# Fitting a minibinder to a HicB antitoxin

The surface covered by this 85-residue minibinder consists of short strands and neighboring loops on a bacterial HicB family antitoxin, from a type II toxin-antitoxin system.

Target sequence: MRYPIAIEPGTDGSAYGVIVPDLPGCFSAGNTLDEAVANAEEAILLFLEDAIEEGTMPPAASTLEALRSRADFSGWTWALANVDLAKLSTKAVRVNITVPDRLLTAIDSYAERHGETRSGFLTRAAMEAMRAA

Starting binder: MKYSDLEQGIALVGDEIFLEIAREKGKKKYYVFKYDKKTKKAKQIKPKGDDPSYKNYDDMLELVEDEDVKKAIKENEEKIKKALQ

A model of the two together, with the target as the first chain:
């Protein structure tokens, strides 16, 4: 899952502040741009964990094109923060489910091709389906 | 508050703090978030009372108790008012 992040315009080598426009109140910072991006990915994961624990479904990510067109971000640096939903570990519960055998094979094949675990795929798919409702 | 109802209106950047003002889409309801770059802590800056939102710029300036946030709001009056339109 990818969220656009906005990195403040800054040039003096001081800490770079980061916001996530789709997740108001989600911040990070870094002493380098690479560090700011890495810290943003962790901050987003923690933000999503807190939101889910509170029973709130976080919004879907906007497209970068939609966000970059806003005049209030003129001069900001844009990146995409990649968040692995399989790392939502604070409330992971082992469950047993029954899935048709051919569907499960298809799920596992899809997940492998896309660099996901079975659990990561199912978590992402469930969140996507609940947002659409 | 639902996250899907919020959009970012403006971000204000200082040397030690970072503020974000978010608003409810199509409404005059505003939320203030502070990030302290030194402590690496983020929090919502809520007004006095039970309502977590502000109605306008004057409301923000009157009801914010955090002195660093109040200073930043005061110093950026025109930027904030433009963004809150």
């Amino acid at each position: 899952m990818r969220y656009p992040i906005a990195i403040e315009p800054g040039t003096d080598g001081s800490a770079y502040g980061v916001i996530v426009p789709d997740l108001p109140g989600c911040f990070s910072a870094g002493n380098t741009l690479d560090e700011a991006v890495a810290n943003a990915e962790e901050a987003i994961l923690l933000f999503l964990e807190d939101a889910i624990e509170e029973g709130t479904m976080p919004p879907a990510a906007s497209t970068l094109e939609a966000l970059r067109s806003r005049a209030d971000f003129s001069g900001w640096t844009w990146a995409l923060a990649n968040v692995d939903l399989a790392k939502l570990s604070t409330k992971a519960v082992r469950v047993n489910i029954t899935v048709p055998d051919r569907l499960l094979t298809a799920i596992d094949s899809y997940a492998e091709r896309h660099g996901e675990t079975r659990s990561g795929f199912l978590t992402r798919a469930a969140m996507e389906a609940m947002r659409a409702a | 508050m639902k996250y899907s109802d919020l959009e970012q209106g403006i971000a204000l950047v200082g040397d030690e703090i970072f503020l974000e003002i978010a608003r409810e889409k199509g409404k005059k309801k505003y939320y203030v978030f502070k990030y302290d770059k030194k402590t690496k802590k983020a929090k919502q800056i809520k007004p006095k009372g039970d309502d977590p939102s502000y109605k306008n710029y004057d409301d923000m300036l009157e009801l914010v108790e955090d002195e660093d946030v109040k200073k930043a709001i005061k110093e950026n009056e025109e930027k904030i008012k433009k963004a809150l339109q």

All structures here are computed, and every verdict on binding is a prediction drawn from scoring a modeled interface, not a measurement. Each step tests a mutation in the binder against the working design, the best version so far.

## Facing the target's strands

Problem: Binder Y35, on strand 3, rests against target F27, S28 and A29. What does Y35T do?

Solution: The predicted effect is negative, and Y35 stays. The variant cannot be placed on the target with confidence. Threonine suits a strand, but is probably too short to cover the surface that the ring spans.

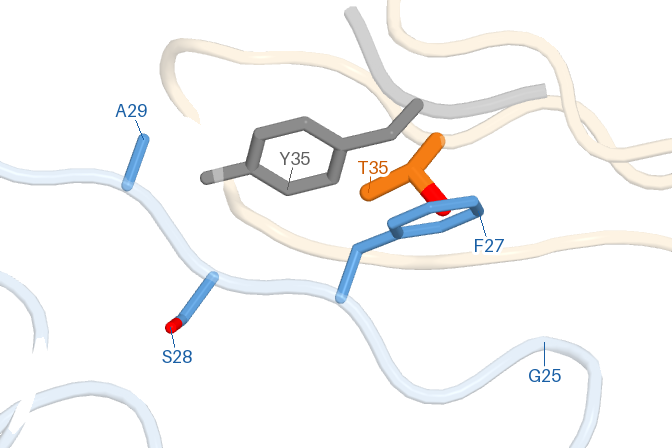
Y35T near target F27, S28 and A29, with the old side chain gray, the new one orange and target residues blue. These views use one predicted model apiece and draw its polar contacts as dashes; the description keeps to bonds found in a majority of the models.

Problem: On strand 2, binder F18 touches target G17, V18, I19, F27 and W76. How does F18L compare?

Solution: Predicted affinity is much higher, and F18L enters the working design. Leucine keeps target G17, V18 and F27 in reach. A smaller, more flexible hydrophobic side chain may settle against the target's strands with less crowding.

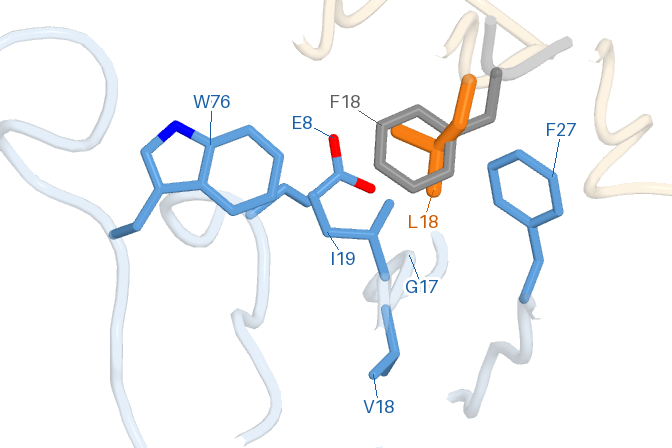
F18L among target G17, V18, I19, F27 and W76.

Problem: Binder L18 now lies against target G17, V18 and F27. What follows from L18I?

Solution: The variant is far inferior by the score, so leucine remains. No reliable binding arrangement emerges. The two residues are isomers, which points to shape: isoleucine branches right beside the backbone, while leucine and phenylalanine branch one carbon farther out.

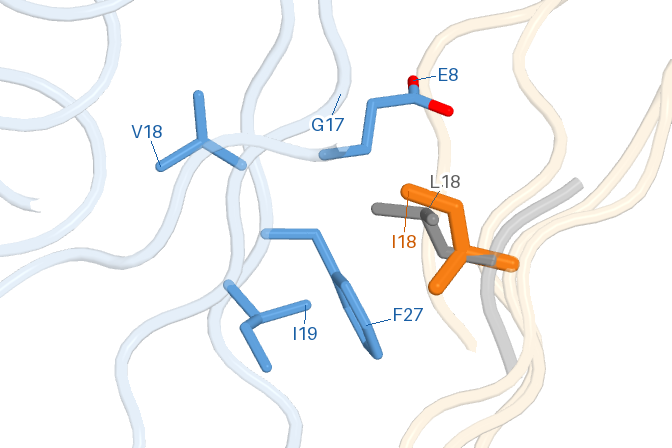
L18I beside target G17, V18, I19 and F27.

## The binder's loops and the patch around target G25

Problem: Binder S4, in the N-terminal loop, grazes target M57 and P59. How does S4E fare?

Solution: The predicted effect is strongly negative, and serine is kept. The model is unsure where the variant sits. Glutamate may be too large for this spot, with a charge poorly suited to the nonpolar neighbors.

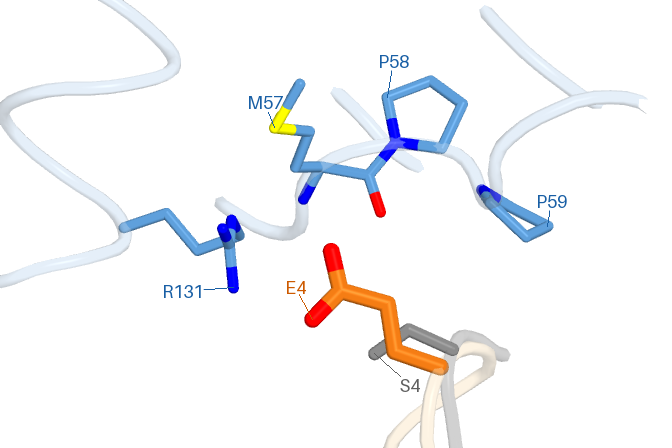
S4E, overlaid on the earlier pose, near target M57 and P59.

Problem: Binder K37 forms a salt bridge from a loop to target E8. What happens with K37I?

Solution: Predicted affinity is far lower, so K37 stays. The complex has no dependable geometry. Isoleucine cannot pair with a carboxylate, and the missing charge is a likely cause.

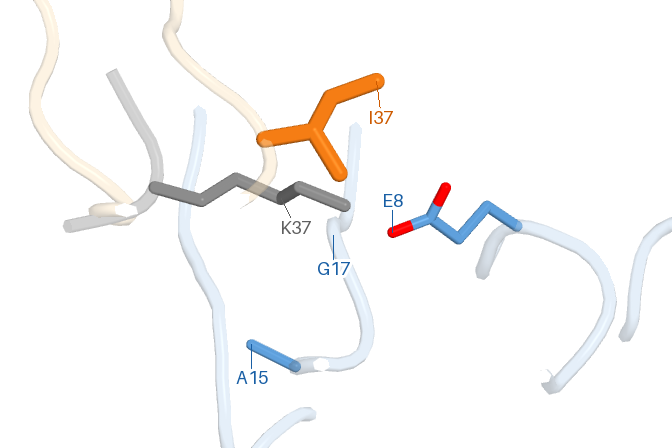
K37I, overlaid on the earlier pose, near target E8, A15 and G17.

Problem: Binder A42, on strand 4, touches target F27. What is the effect of A42K?

Solution: By the score it is much inferior, and alanine is retained. Lysine contacts target G25 and F27 and hydrogen bonds to the G25 backbone. Added contacts do not guarantee a gain: confining a long, charged side chain here may cost more than they repay.

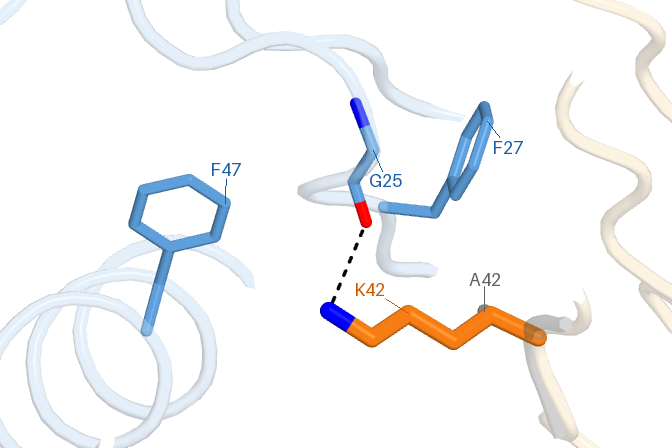
A42K near target G25, F27 and F47.

Problem: Binder E20, on strand 2, lies against target P24 and F27 and hydrogen bonds to the backbone of target G25. What does E20R bring?

Solution: The predicted effect is sharply negative, leaving E20 in place. The variant's position on the target is uncertain. Glutamate can accept a hydrogen bond from a backbone amide, whereas the bulkier arginine side chain is a donor and probably cannot fill that role.

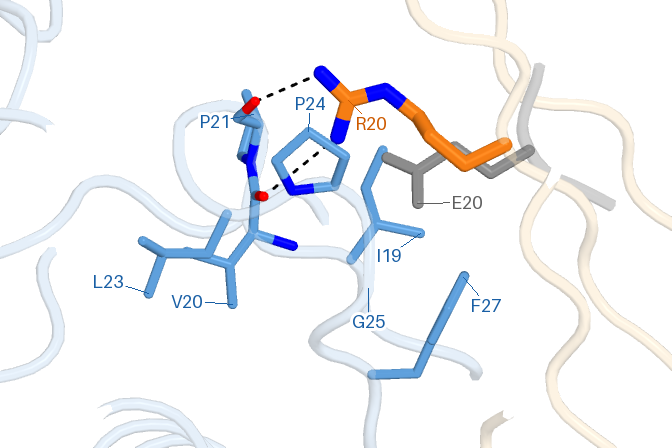
E20R near target I19, P24, G25 and F27.

Problem: Binder S4 still brushes target M57 and P59. How does S4Y turn out?

Solution: Predicted affinity is much lower, again without a trustworthy placement, and S4 remains. Both a charged and an aromatic replacement fare poorly, suggesting that the loop needs serine's small size or its conformational preferences.

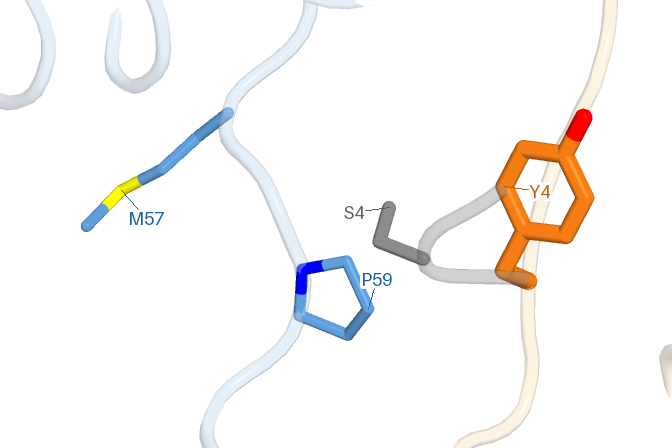
S4Y, overlaid on the earlier pose, beside target M57 and P59.

## Binder strands 1 and 2

Problem: Binder G9, on strand 1, makes only glancing contact with target R70 and D72. What does G9A change?

Solution: The predicted effect is positive, and G9A joins F18L in the working design. A9 makes a backbone hydrogen bond with target R70, and binder A11 gains contact with target I19. Alanine restricts the backbone more than glycine does, so it may steady the strand.

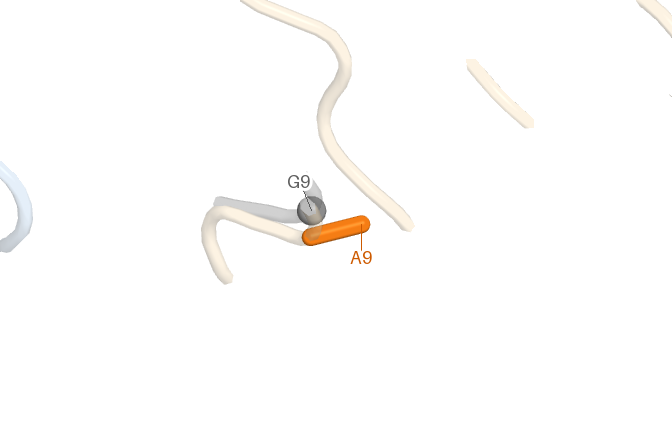
G9A in close-up, with no target residue near enough to be drawn.

Problem: Binder E20 retains its contacts with target P24 and F27 and its bond to the G25 backbone. What results from E20S?

Solution: This variant is far inferior by the score, so glutamate stays. Serine touches only target F27. Elsewhere, binder Y3 loses target A51, binder A11 loses target I19, and binder L18 loses target V18. Together with E20R, this suggests a need for a hydrogen bond acceptor with glutamate's reach.

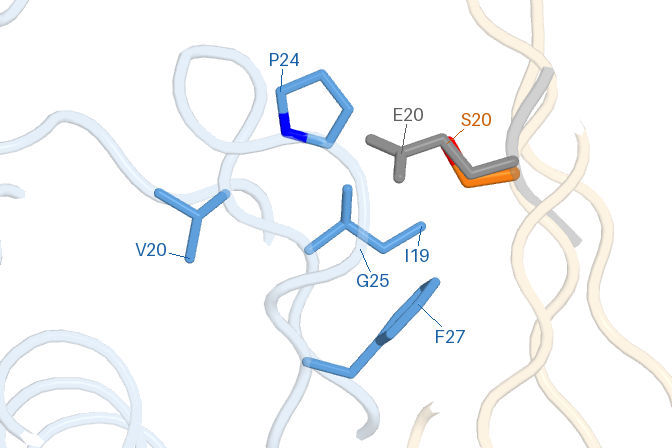
E20S near target I19, P24, G25 and F27.

Problem: Binder Q8, on strand 1, touches target P21 and hydrogen bonds to target R70. How does Q8L perform?

Solution: Predicted affinity is higher, and the working design becomes F18L+G9A+Q8L. Leucine sits against target P21 and has a backbone hydrogen bond with target R70. Nearby contacts rearrange: binder A11 trades target I19 for W76, binder L18 trades target I19 for E8, and binder E20 trades target P24 for I19. A nonpolar side chain likely suits the proline ring better, while the backbone supplies the polar link.

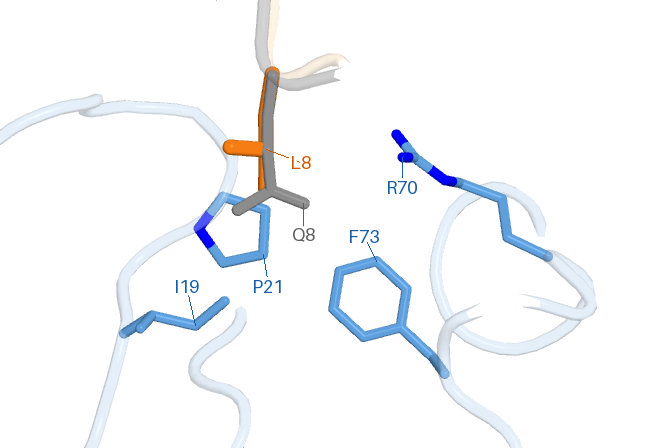
Q8L among target I19, P21, R70 and F73.

## Around the interface's edge

Problem: Binder K2, in the N-terminal loop, has no stable contact with the target. What comes of K2E?

Solution: The predicted effect is strongly negative, and K2 is kept. The model finds no convincing arrangement for the complex. Contacts do not explain this, although the target is acidic overall and might disfavor the charge reversal.

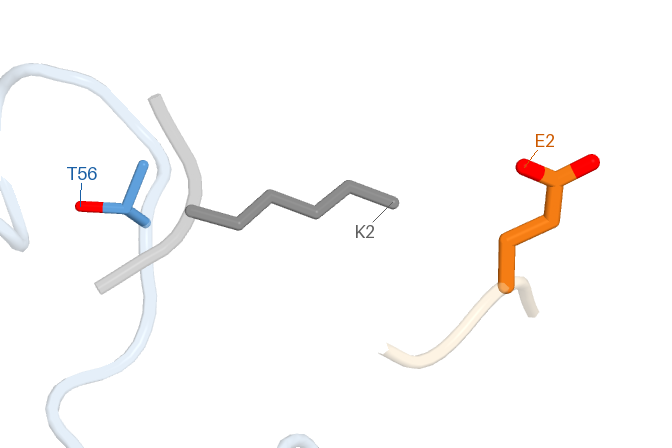
K2E, overlaid on the earlier pose, near target T56.

Problem: Binder I73, in helix 2, makes no lasting target contact. What does I73L do?

Solution: Predicted affinity is essentially unchanged, and the mutation is not adopted. Leucine also stays off the target, so this conservative swap probably leaves the interface undisturbed.

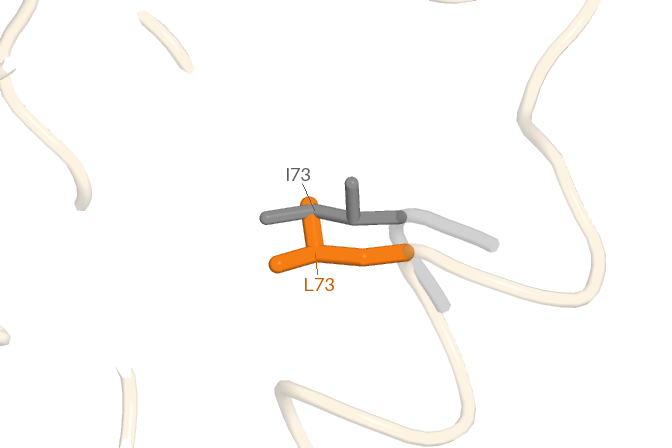
I73L in close-up, with no target residue within drawing range.

Problem: Binder L84, also in helix 2, has no regular partner on the target. How does L84F compare?

Solution: The two are about level by the score, and L84 remains. Phenylalanine finds no steady partner either, so its larger surface presumably adds nothing to the interface.

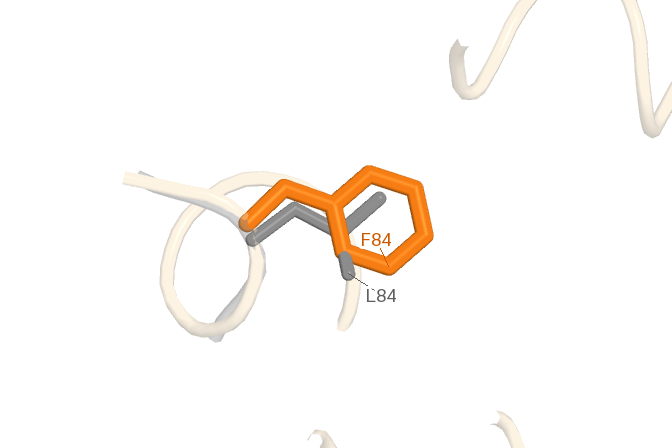
L84F in close-up, with no target residue close enough to appear.

Problem: Binder A22, on strand 2, rests on target P24. What is the result of A22Y?

Solution: The predicted effect is neutral, so alanine stays. Tyrosine touches target P21 and P24 and hydrogen bonds to the backbone of target V20 and P21. Binder Y3 gains target P24 and P59, and binder L8 gains target F73, but binder L18 and K37 lose their packing against target E8. These gains and losses may cancel.

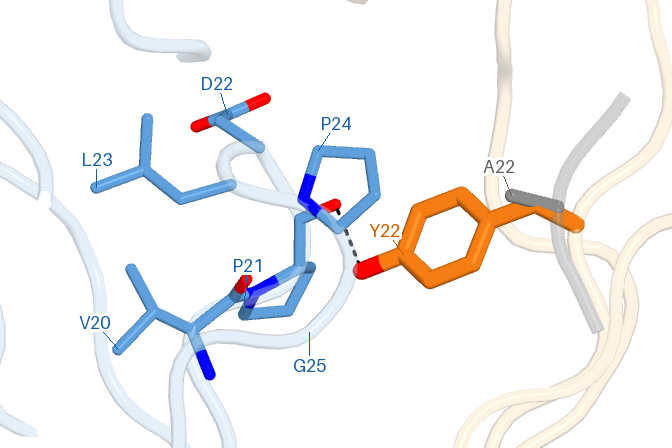
A22Y beside target V20, P21 and P24.

Problem: Binder I10, on strand 1, lightly touches target R70 and D72. What happens with I10N?

Solution: Predicted affinity is far lower, and I10 is retained. Asparagine only skims target D72, and the binder shifts on the target. Binder L18 loses target E8 and V18, and binder E20 loses target I19. Isoleucine favors strands much more than asparagine does, so it may hold this segment in shape.

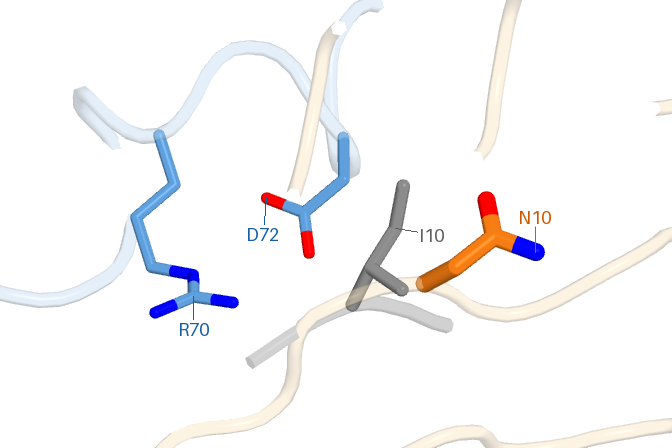
I10N near target R70 and D72.

## What the target wants

The best design overall is F18L+G9A+Q8L. Its predicted affinity is far higher than that of the starting binder, and its interface is modeled with confidence.

Final binder: MKYSDLELAIALVGDEILLEIAREKGKKKYYVFKYDKKTKKAKQIKPKGDDPSYKNYDDMLELVEDEDVKKAIKENEEKIKKALQ

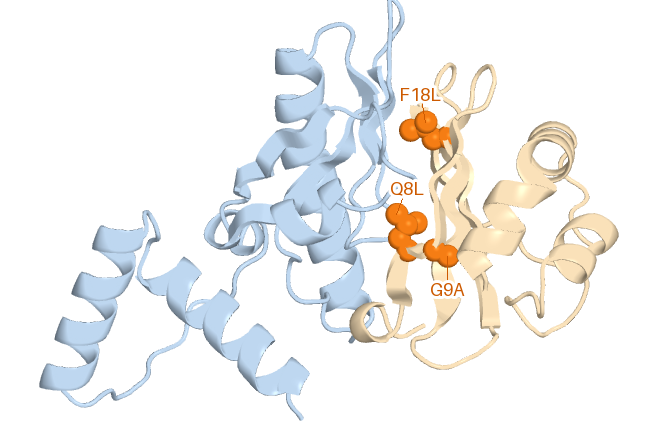
The final complex, with the target pale blue, the binder pale orange and side chains that differ from the start shown as orange spheres.

The predictions favor closely fitted hydrophobic side chains around target F27: leucine at binder position 18, tyrosine at 35 and a small alanine at 42. Binder F33 also covers this patch, and binder V13 meets target E8 and W76, though neither is varied here.

Along binder strand 1, they favor leucine at 8 against target P21, alanine at 9, and isoleucine at 10, with positions 8 and 9 making backbone hydrogen bonds with target R70. The preferred polar anchors are binder E20, bonded to the backbone of target G25, and binder K37, paired with target E8.

The models argue against replacing those anchors, shortening binder Y35, putting isoleucine at 18 or asparagine at 10, enlarging binder S4 or A42, and reversing the charge of binder K2. Tyrosine at binder position 22 and the hydrophobic swaps in helix 2 are tolerated but bring no predicted gain.